Designing a minibinder against a uL30-like domain

The starting design is an 81-residue helical minibinder that rests its second and third helices against the target, a large ribosomal subunit protein uL30-like ferredoxin-like fold domain-containing protein. All structures and outcomes here are computed predictions, untested by experiment.

Target sequence: MIAIIRMRGEAGTRRDVIDTFKMLRLKKIYSARLIEKTSQNIGMIRKIDNFAAWGEASEEIEKILEKPMGLKPPKGGLKSKKLKYPRGDIGYCGDKINDLIKKMI

Starting binder sequence: SRELEELLEKLIRMIDERAGEDPADVADDAMDILEIKGIMNFREGQKLMEVVMEHKDEPKSVQLREFKKALREFMREKMAQ

Co-folded model of the target and the binder:
Amino acid sequence: MIAIIRMRGEAGTRRDVIDTFKMLRLKKIYSARLIEKTSQNIGMIRKIDNFAAWGEASEEIEKILEKPMGLKPPKGGLKSKKLKYPRGDIGYCGDKINDLIKKMI
Amino acid sequence: SRELEELLEKLIRMIDERAGEDPADVADDAMDILEIKGIMNFREGQKLMEVVMEHKDEPKSVQLREFKKALREFMREKMAQ
Repeated sequence: MIAIIRMRGEAGTRRDVIDTFKMLRLKKIYSARLIEKTSQNIGMIRKIDNFAAWGEASEEIEKILEKPMGLKPPKGGLKSKKLKYPRGDIGYCGDKINDLIKKMI
Repeated sequence: SRELEELLEKLIRMIDERAGEDPADVADDAMDILEIKGIMNFREGQKLMEVVMEHKDEPKSVQLREFKKALREFMREKMAQ
């Protein structure tokens, strides 16, 4: 399962990104959910790669996100909402998504 | 089941009361209720949101009408299980 967090709001956002977040049902900043690794879902994640953080969910995180939820801003803040992992917090971060989610519970 | 029929009726009323809002937001809120209650999974919600997004360039009334139609079909299918 993929865990994904919406990291940026709608302001100044392209229409295709807005539509993709609607399809993934990630309406608010810091909304989080689990997504199956299907070709359709991966294709959608690629469209929002600059606006979300995502990676492989651990068993612990899969239990926490069994139902979608709104997360809190992360303890200690973020490195950057503009830069990709590892320099910032955006895009694919592999197993580090689980550490990020723990800071946002 | 009577519980599912009552829930559908409440969701339809909510959608009608919010006809001036963004249809995707209204649909998302309706589906959140179903997902929290365990009636709808993510894949099923995506299918219903696709109905709204297929009509995204049409009037809000068309988008909500097609969503309500899909929602009724989904709920009737759940009642048959």

Helix 2 of the binder brings acidic side chains to a basic patch: Asp28, Asp32 and Glu35 pair with target Arg25, Glu35 also reaches target Arg33, and Asp29 pairs with target Lys27. Binder Ala24 lies against target Lys22. On helix 3, Phe42 sits against target Leu24, Arg33 and Ile35, while binder Met49, Glu50 and Met53 gather around target Met23. Further salt bridges join binder Asp22, Arg43 and Lys56 to target Lys22, Glu36 and Asp19, respectively. Each trial edits the best binder so far, called the parent.

In trial 1, the predicted effect of Glu50→Lys on binding is positive. The glutamate on helix 3 lies against target Met23, whereas the lysine only grazes it. The charge is reversed without any new pairing, so the contacts do not explain the gain. Lys50 is carried forward.

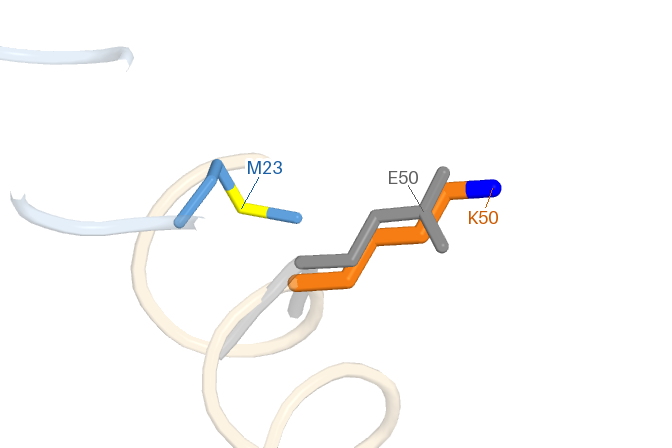
Glu50→Lys beside target Met23, with the old side chain in gray, the new one in orange and the target's residues in blue. These views use one predicted model apiece and draw its polar contacts as dashes; only those that persist from model to model count as bonds in the text.

Trial 2 makes Ile36→Arg, and predicted affinity improves over the parent. Both residues hydrogen-bond to target Lys67 through their own backbone on helix 2, so that contact cannot account for the difference. A long polar side chain may simply suit this spot beside a target loop better than a branched hydrophobic one. Arg36 joins the parent.

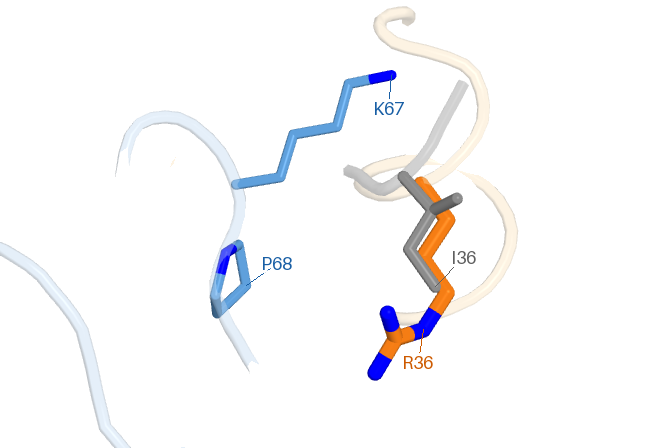
Ile36→Arg with target Lys67 and Pro68.

In trial 3, the modelled effect of Asp32→Trp, judged against the parent, is a large improvement. In the parent, this helix 2 aspartate now makes only marginal contact with target Arg25. The tryptophan lies against target Pro68 and Met69, and binder Gln46 gains a hydrogen bond to the backbone of target Met23. The likely benefit is that an underused charge gives way to a broad ring covering nonpolar surface. Trp32 is kept.

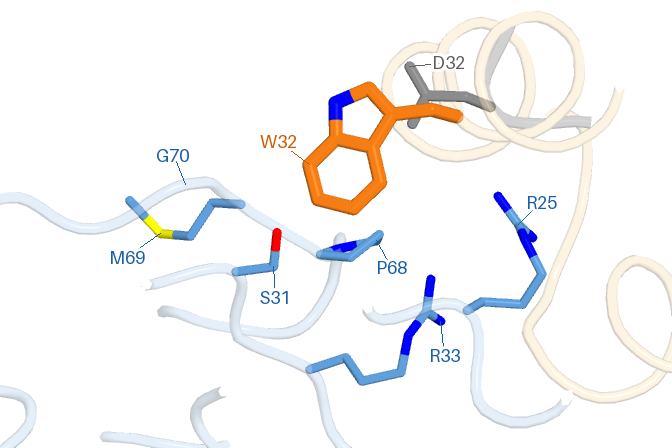
Asp32→Trp among target Arg25, Arg33, Pro68 and Met69.

With Glu35→Gln in place in trial 4, predicted binding falls sharply. The glutamate on helix 2 forms salt bridges with target Arg25 and Arg33 and rests on Pro68. Glutamine has only a hydrogen bond to Arg25, and binder Trp32 loses its contact with target Met69. Since the two side chains are nearly the same size, the missing negative charge is the probable cause. Glu35 stays.

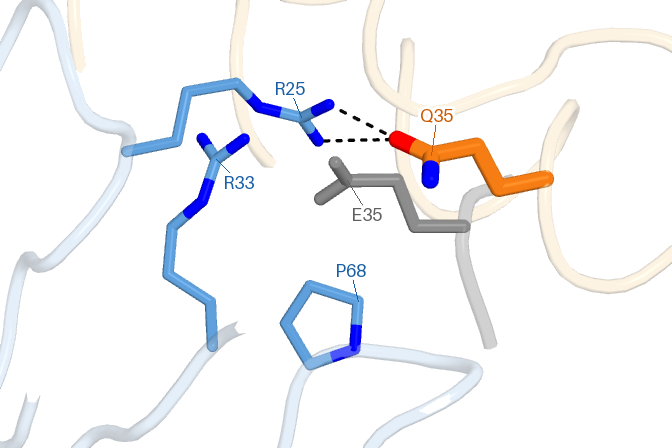
Glu35→Gln with target Arg25, Arg33 and Pro68.

Trial 5 tests Phe42→Tyr, and computed binding is diminished. Tyrosine keeps this helix 3 position's contacts with target Leu24, Arg33 and Ile35 and adds a hydrogen bond to the Leu24 backbone. However, binder Gln46 loses its bond to the backbone of target Met23. The new bond may not repay the cost of taking a hydroxyl out of water and fitting it into the interface. The edit is dropped.

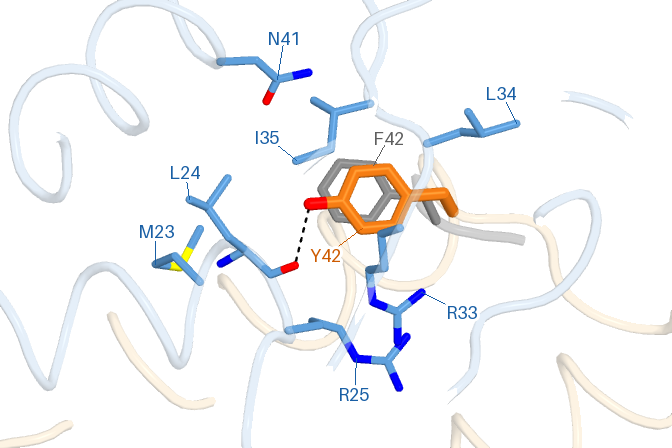
Phe42→Tyr among target Met23, Leu24, Arg33 and Ile35.

Per the model, binding after Phe42→Val in trial 6 moves downward. Where the ring sits firmly on target Leu24, Arg33 and Ile35, valine only brushes target Met1, Arg33, Leu34 and Ile35. Binder Gln46 again loses its hydrogen bond. Hydrophobic character alone seems insufficient without the reach of the ring, and the parent keeps Phe42.

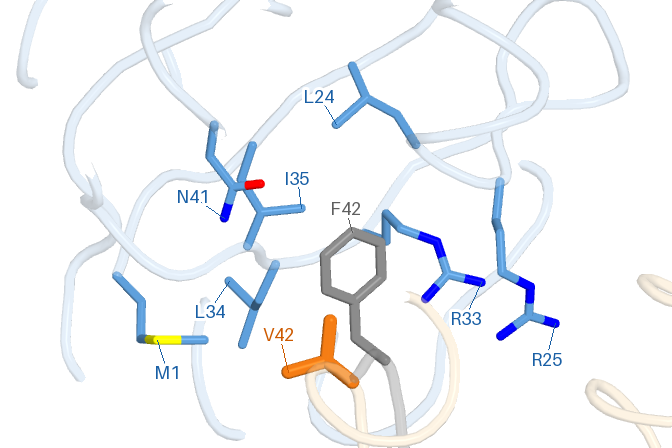
Phe42→Val with target Met1, Leu24, Arg33, Leu34 and Ile35.

In trial 7, the predicted effect of Asp25→Tyr on binding is neutral. The aspartate on helix 2 lies against target Lys27 and hydrogen-bonds to it through the binder backbone. Tyrosine gives up that bond, forms one to target Glu10 and lies along target Lys22 and Lys27, while binder Asp28 loses its contact with Lys27. Gains and losses plausibly cancel, and the edit is not kept.

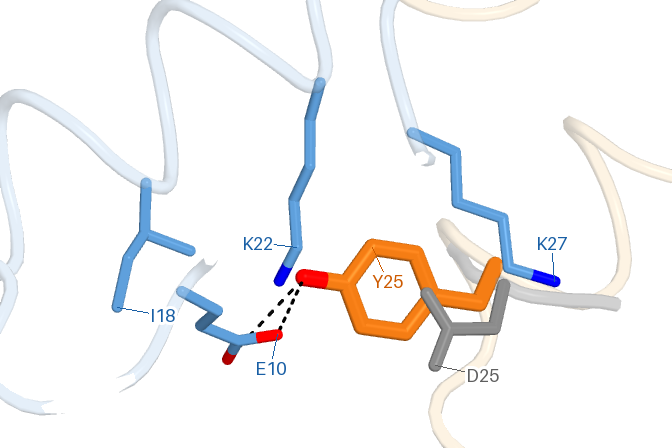
Asp25→Tyr with target Glu10, Ile18, Lys22 and Lys27.

Trial 8 makes Phe42→Asp, and predicted affinity is diminished versus the parent. The ring's packing on target Leu24, Arg33 and Ile35 gives way to glancing contacts along the target's Arg33 to Glu36 stretch, and binder Gln46 loses its bond to target Met23. A short, charged side chain is probably a poor cover for this largely nonpolar patch. The parent is unchanged.

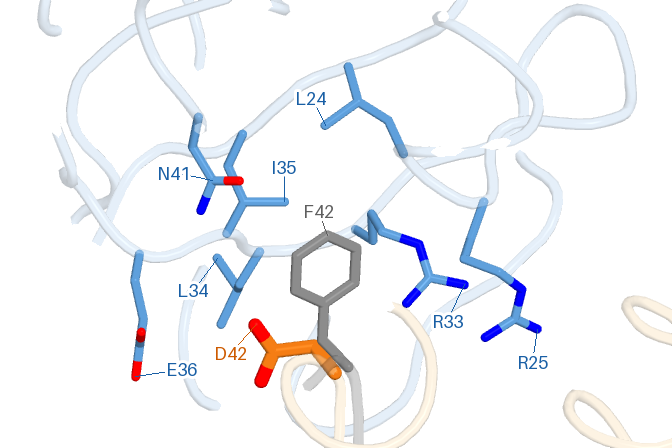
Phe42→Asp with target Leu24, Arg33, Leu34, Ile35 and Glu36.

In trial 9, the modelled effect of Glu35→His, judged against the parent, is a large reduction in binding. Histidine, like glutamine, hydrogen-bonds to target Arg25 but forms no salt bridge with it or with Arg33. Binder Asp29 also loses its pairing with target Lys27. Histidine is mostly uncharged at neutral pH, which again suggests that these arginines need an acidic partner. The edit is discarded.

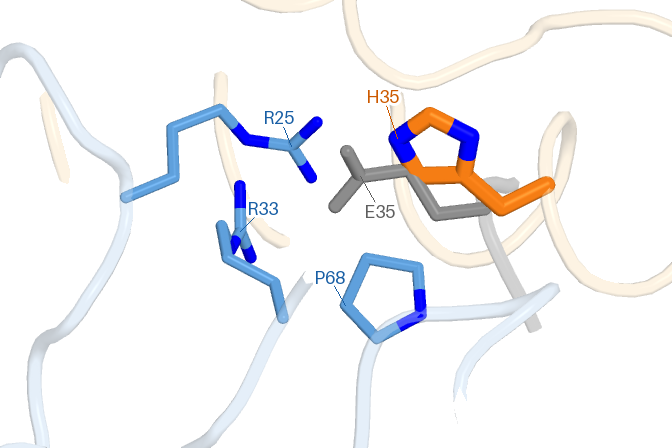
Glu35→His with target Arg25, Arg33 and Pro68.

With Asp22→Asn in place in trial 10, predicted binding stays level. The aspartate, in the loop before helix 2, forms a salt bridge with target Lys22, which asparagine scarcely reaches. Salt bridges exposed to water often contribute little, and this may be one of them. The parent retains Asp22.

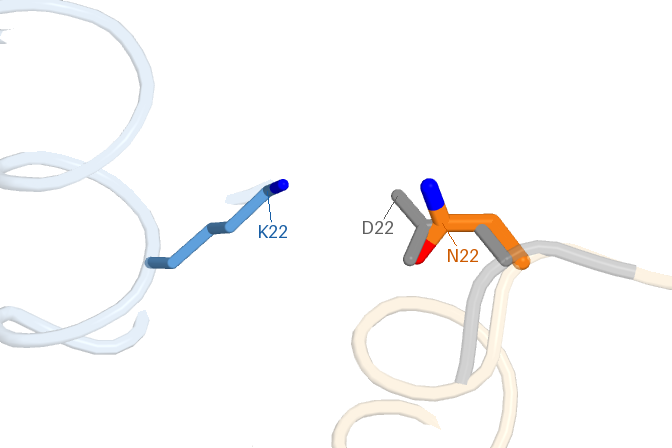
Asp22→Asn beside target Lys22.

Trial 11 tests Lys56→Glu, and computed binding is preserved. In the loop after helix 3, the lysine pairs with target Asp19 but sits near the positive charge of target Arg15. Glutamate inverts the arrangement, pairing with Arg15 and sitting near Asp19. Either charge meets both attraction and repulsion, which probably explains the tie. Lys56 stays.

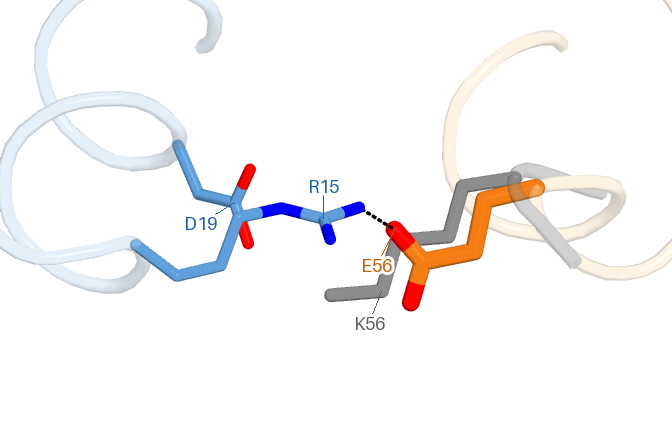
Lys56→Glu with target Arg15 and Asp19.

Per the model, Arg43→Leu in trial 12 moves binding downward from the parent. The arginine on helix 3 forms a salt bridge with target Glu36, whereas leucine hardly contacts that residue and has no charge to offer it. No other contact changes, so this pairing appears to be a useful one. Arg43 is retained.

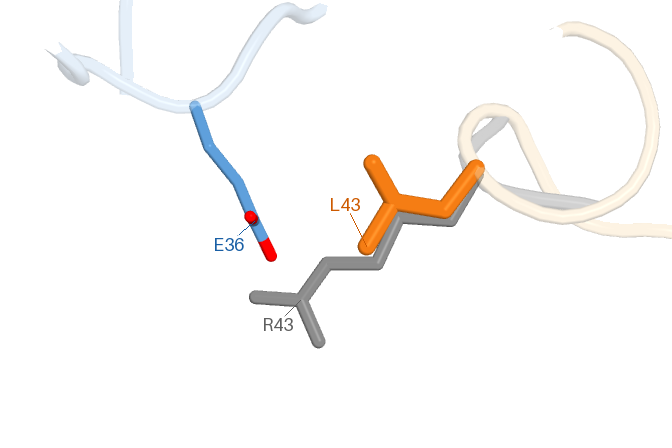
Arg43→Leu beside target Glu36.

In trial 13, the predicted effect of Arg36→Asp on binding is negative. In the current parent, the arginine hydrogen-bonds to the backbone of target Pro68, besides the bond from its own backbone to target Lys67. Aspartate keeps only the latter. It is short and cannot donate a side-chain hydrogen bond to a carbonyl; isoleucine cannot either, which may be why arginine outperforms both. The edit is dropped.

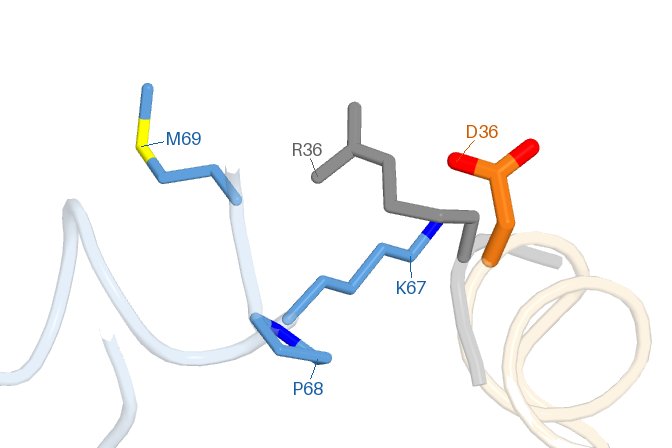
Arg36→Asp with target Lys67, Pro68 and Met69.

Trial 14 makes Phe42→Lys, and predicted affinity drops far below the parent's. Lysine leaves the ring's site on target Leu24, Arg33 and Ile35 and lies against target Met1 and Leu34. Binder Arg36 also loses its bond to the backbone of target Pro68. Placing a positive charge near target Arg33 may compound the loss of aromatic packing. Phe42 remains.

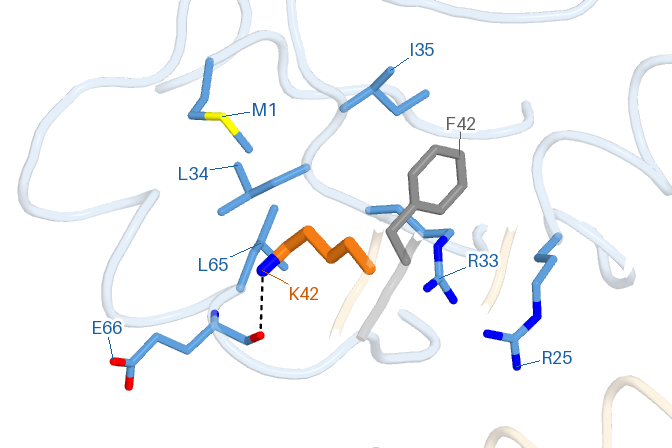
Phe42→Lys with target Met1, Arg33, Leu34 and Ile35.

In trial 15, the modelled effect of Asp25→Ser, judged against the parent, is neutral. Serine keeps the bond from the binder backbone to target Lys27 and replaces the aspartate's packing against that lysine with a side-chain hydrogen bond. Together with the tyrosine result, this suggests that neither charge nor size matters much here. The parent keeps Asp25.

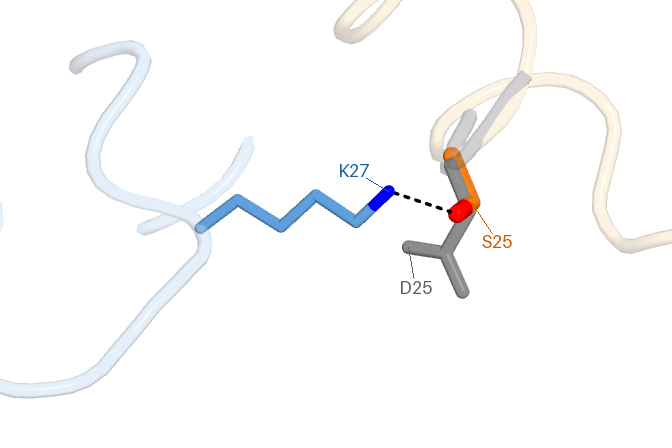
Asp25→Ser beside target Lys27.

With Ala24→Leu in place in trial 16, predicted binding falls steeply. Both side chains touch target Lys22 from helix 2, but contacts disappear elsewhere: binder Met49 leaves target Met23, binder Met53 leaves target Lys22, and binder Lys56 loses its salt bridge to target Asp19. The bulkier leucine seems to act as a wedge that lifts helix 3 off the target. Ala24 stays.

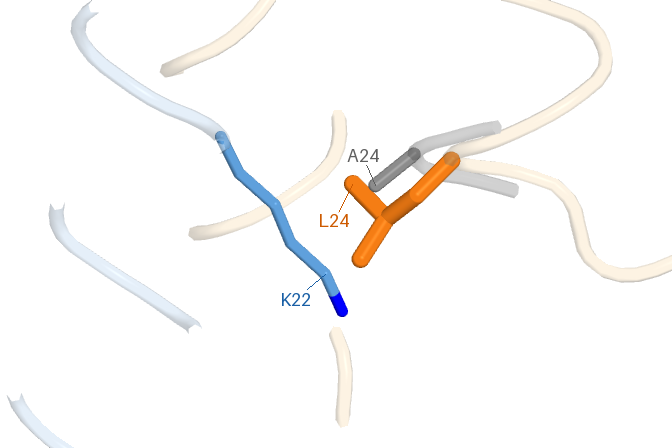
Ala24→Leu beside target Lys22.

Trial 17 tests Asp22→Ser, and computed binding is preserved. The loop's salt bridge to target Lys22 disappears, and serine finds no lasting contact of its own. As with asparagine, the pairing looks dispensable, but removing it brings no gain and the parent stands.

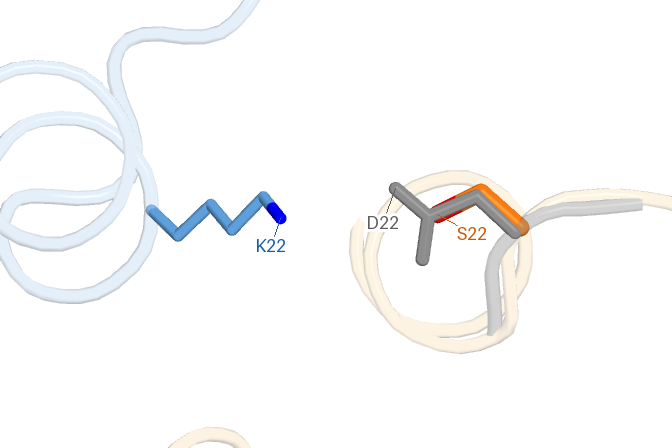
Asp22→Ser with target Lys22.

Per the model, binding after Glu35→Trp in trial 18 moves far downward. The variant cannot be placed reliably on the target, so its contacts are unknown. The edit removes the charge that pairs with target Arg25 and Arg33, as glutamine and histidine do, and the large ring may also crowd the site. It is not kept.

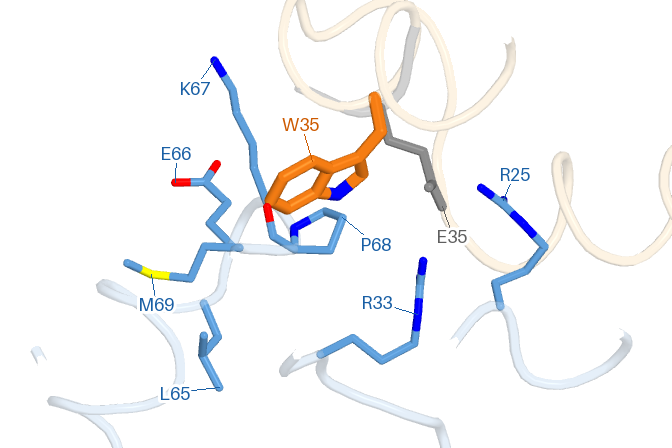
Glu35→Trp, with the variant laid onto the parent's pose, among target Arg25, Arg33, Lys67, Pro68 and Met69.

In trial 19, the predicted effect of Met53→Leu on binding is neutral. The methionine on helix 3 lies across target Asp19, Lys22 and Met23. Leucine keeps the contacts with Lys22 and Met23, and binder Met49 now reaches target Lys22 too. A similarly sized hydrophobic side chain appears to do the same job, and Met53 remains.

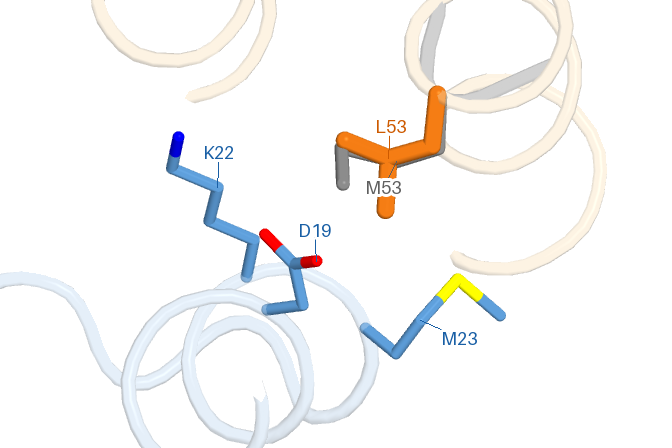
Met53→Leu with target Asp19, Lys22 and Met23.

The best design overall carries Glu50→Lys, Ile36→Arg and Asp32→Trp. It is predicted to bind far better than the starting design, and its interface is modelled with confidence.

Final binder sequence: SRELEELLEKLIRMIDERAGEDPADVADDAMWILERKGIMNFREGQKLMKVVMEHKDEPKSVQLREFKKALREFMREKMAQ

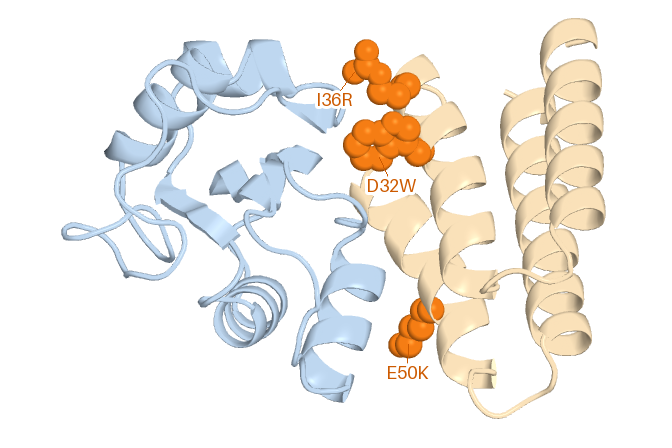
The whole final complex, with the target in pale blue, the binder in pale orange and the changed side chains Trp32, Arg36 and Lys50 as orange spheres.

The predictions favor a binder that combines a well-placed negative charge with aromatic packing. Glutamate at binder position 35 pairs with target Arg25 and Arg33, tryptophan at 32 covers target Pro68 and Met69, and phenylalanine at 42 fits against target Leu24, Arg33 and Ile35. They also favor a small residue at binder position 24, arginine at 36 to reach the backbone of target Pro68, and arginine at 43 opposite target Glu36. Lysine is preferred to glutamate at binder position 50, for no evident structural reason.

Binder positions 22, 25 and 56 tolerate the replacements tried, and 53 accepts leucine, so these offer the most freedom. The changes to avoid, by the same predictions, are removing the charge at 35, adding bulk at 24, exchanging the arginines at 36 and 43 for shorter acidic or nonpolar residues, and replacing Phe42 with something smaller, more polar or, above all, positively charged.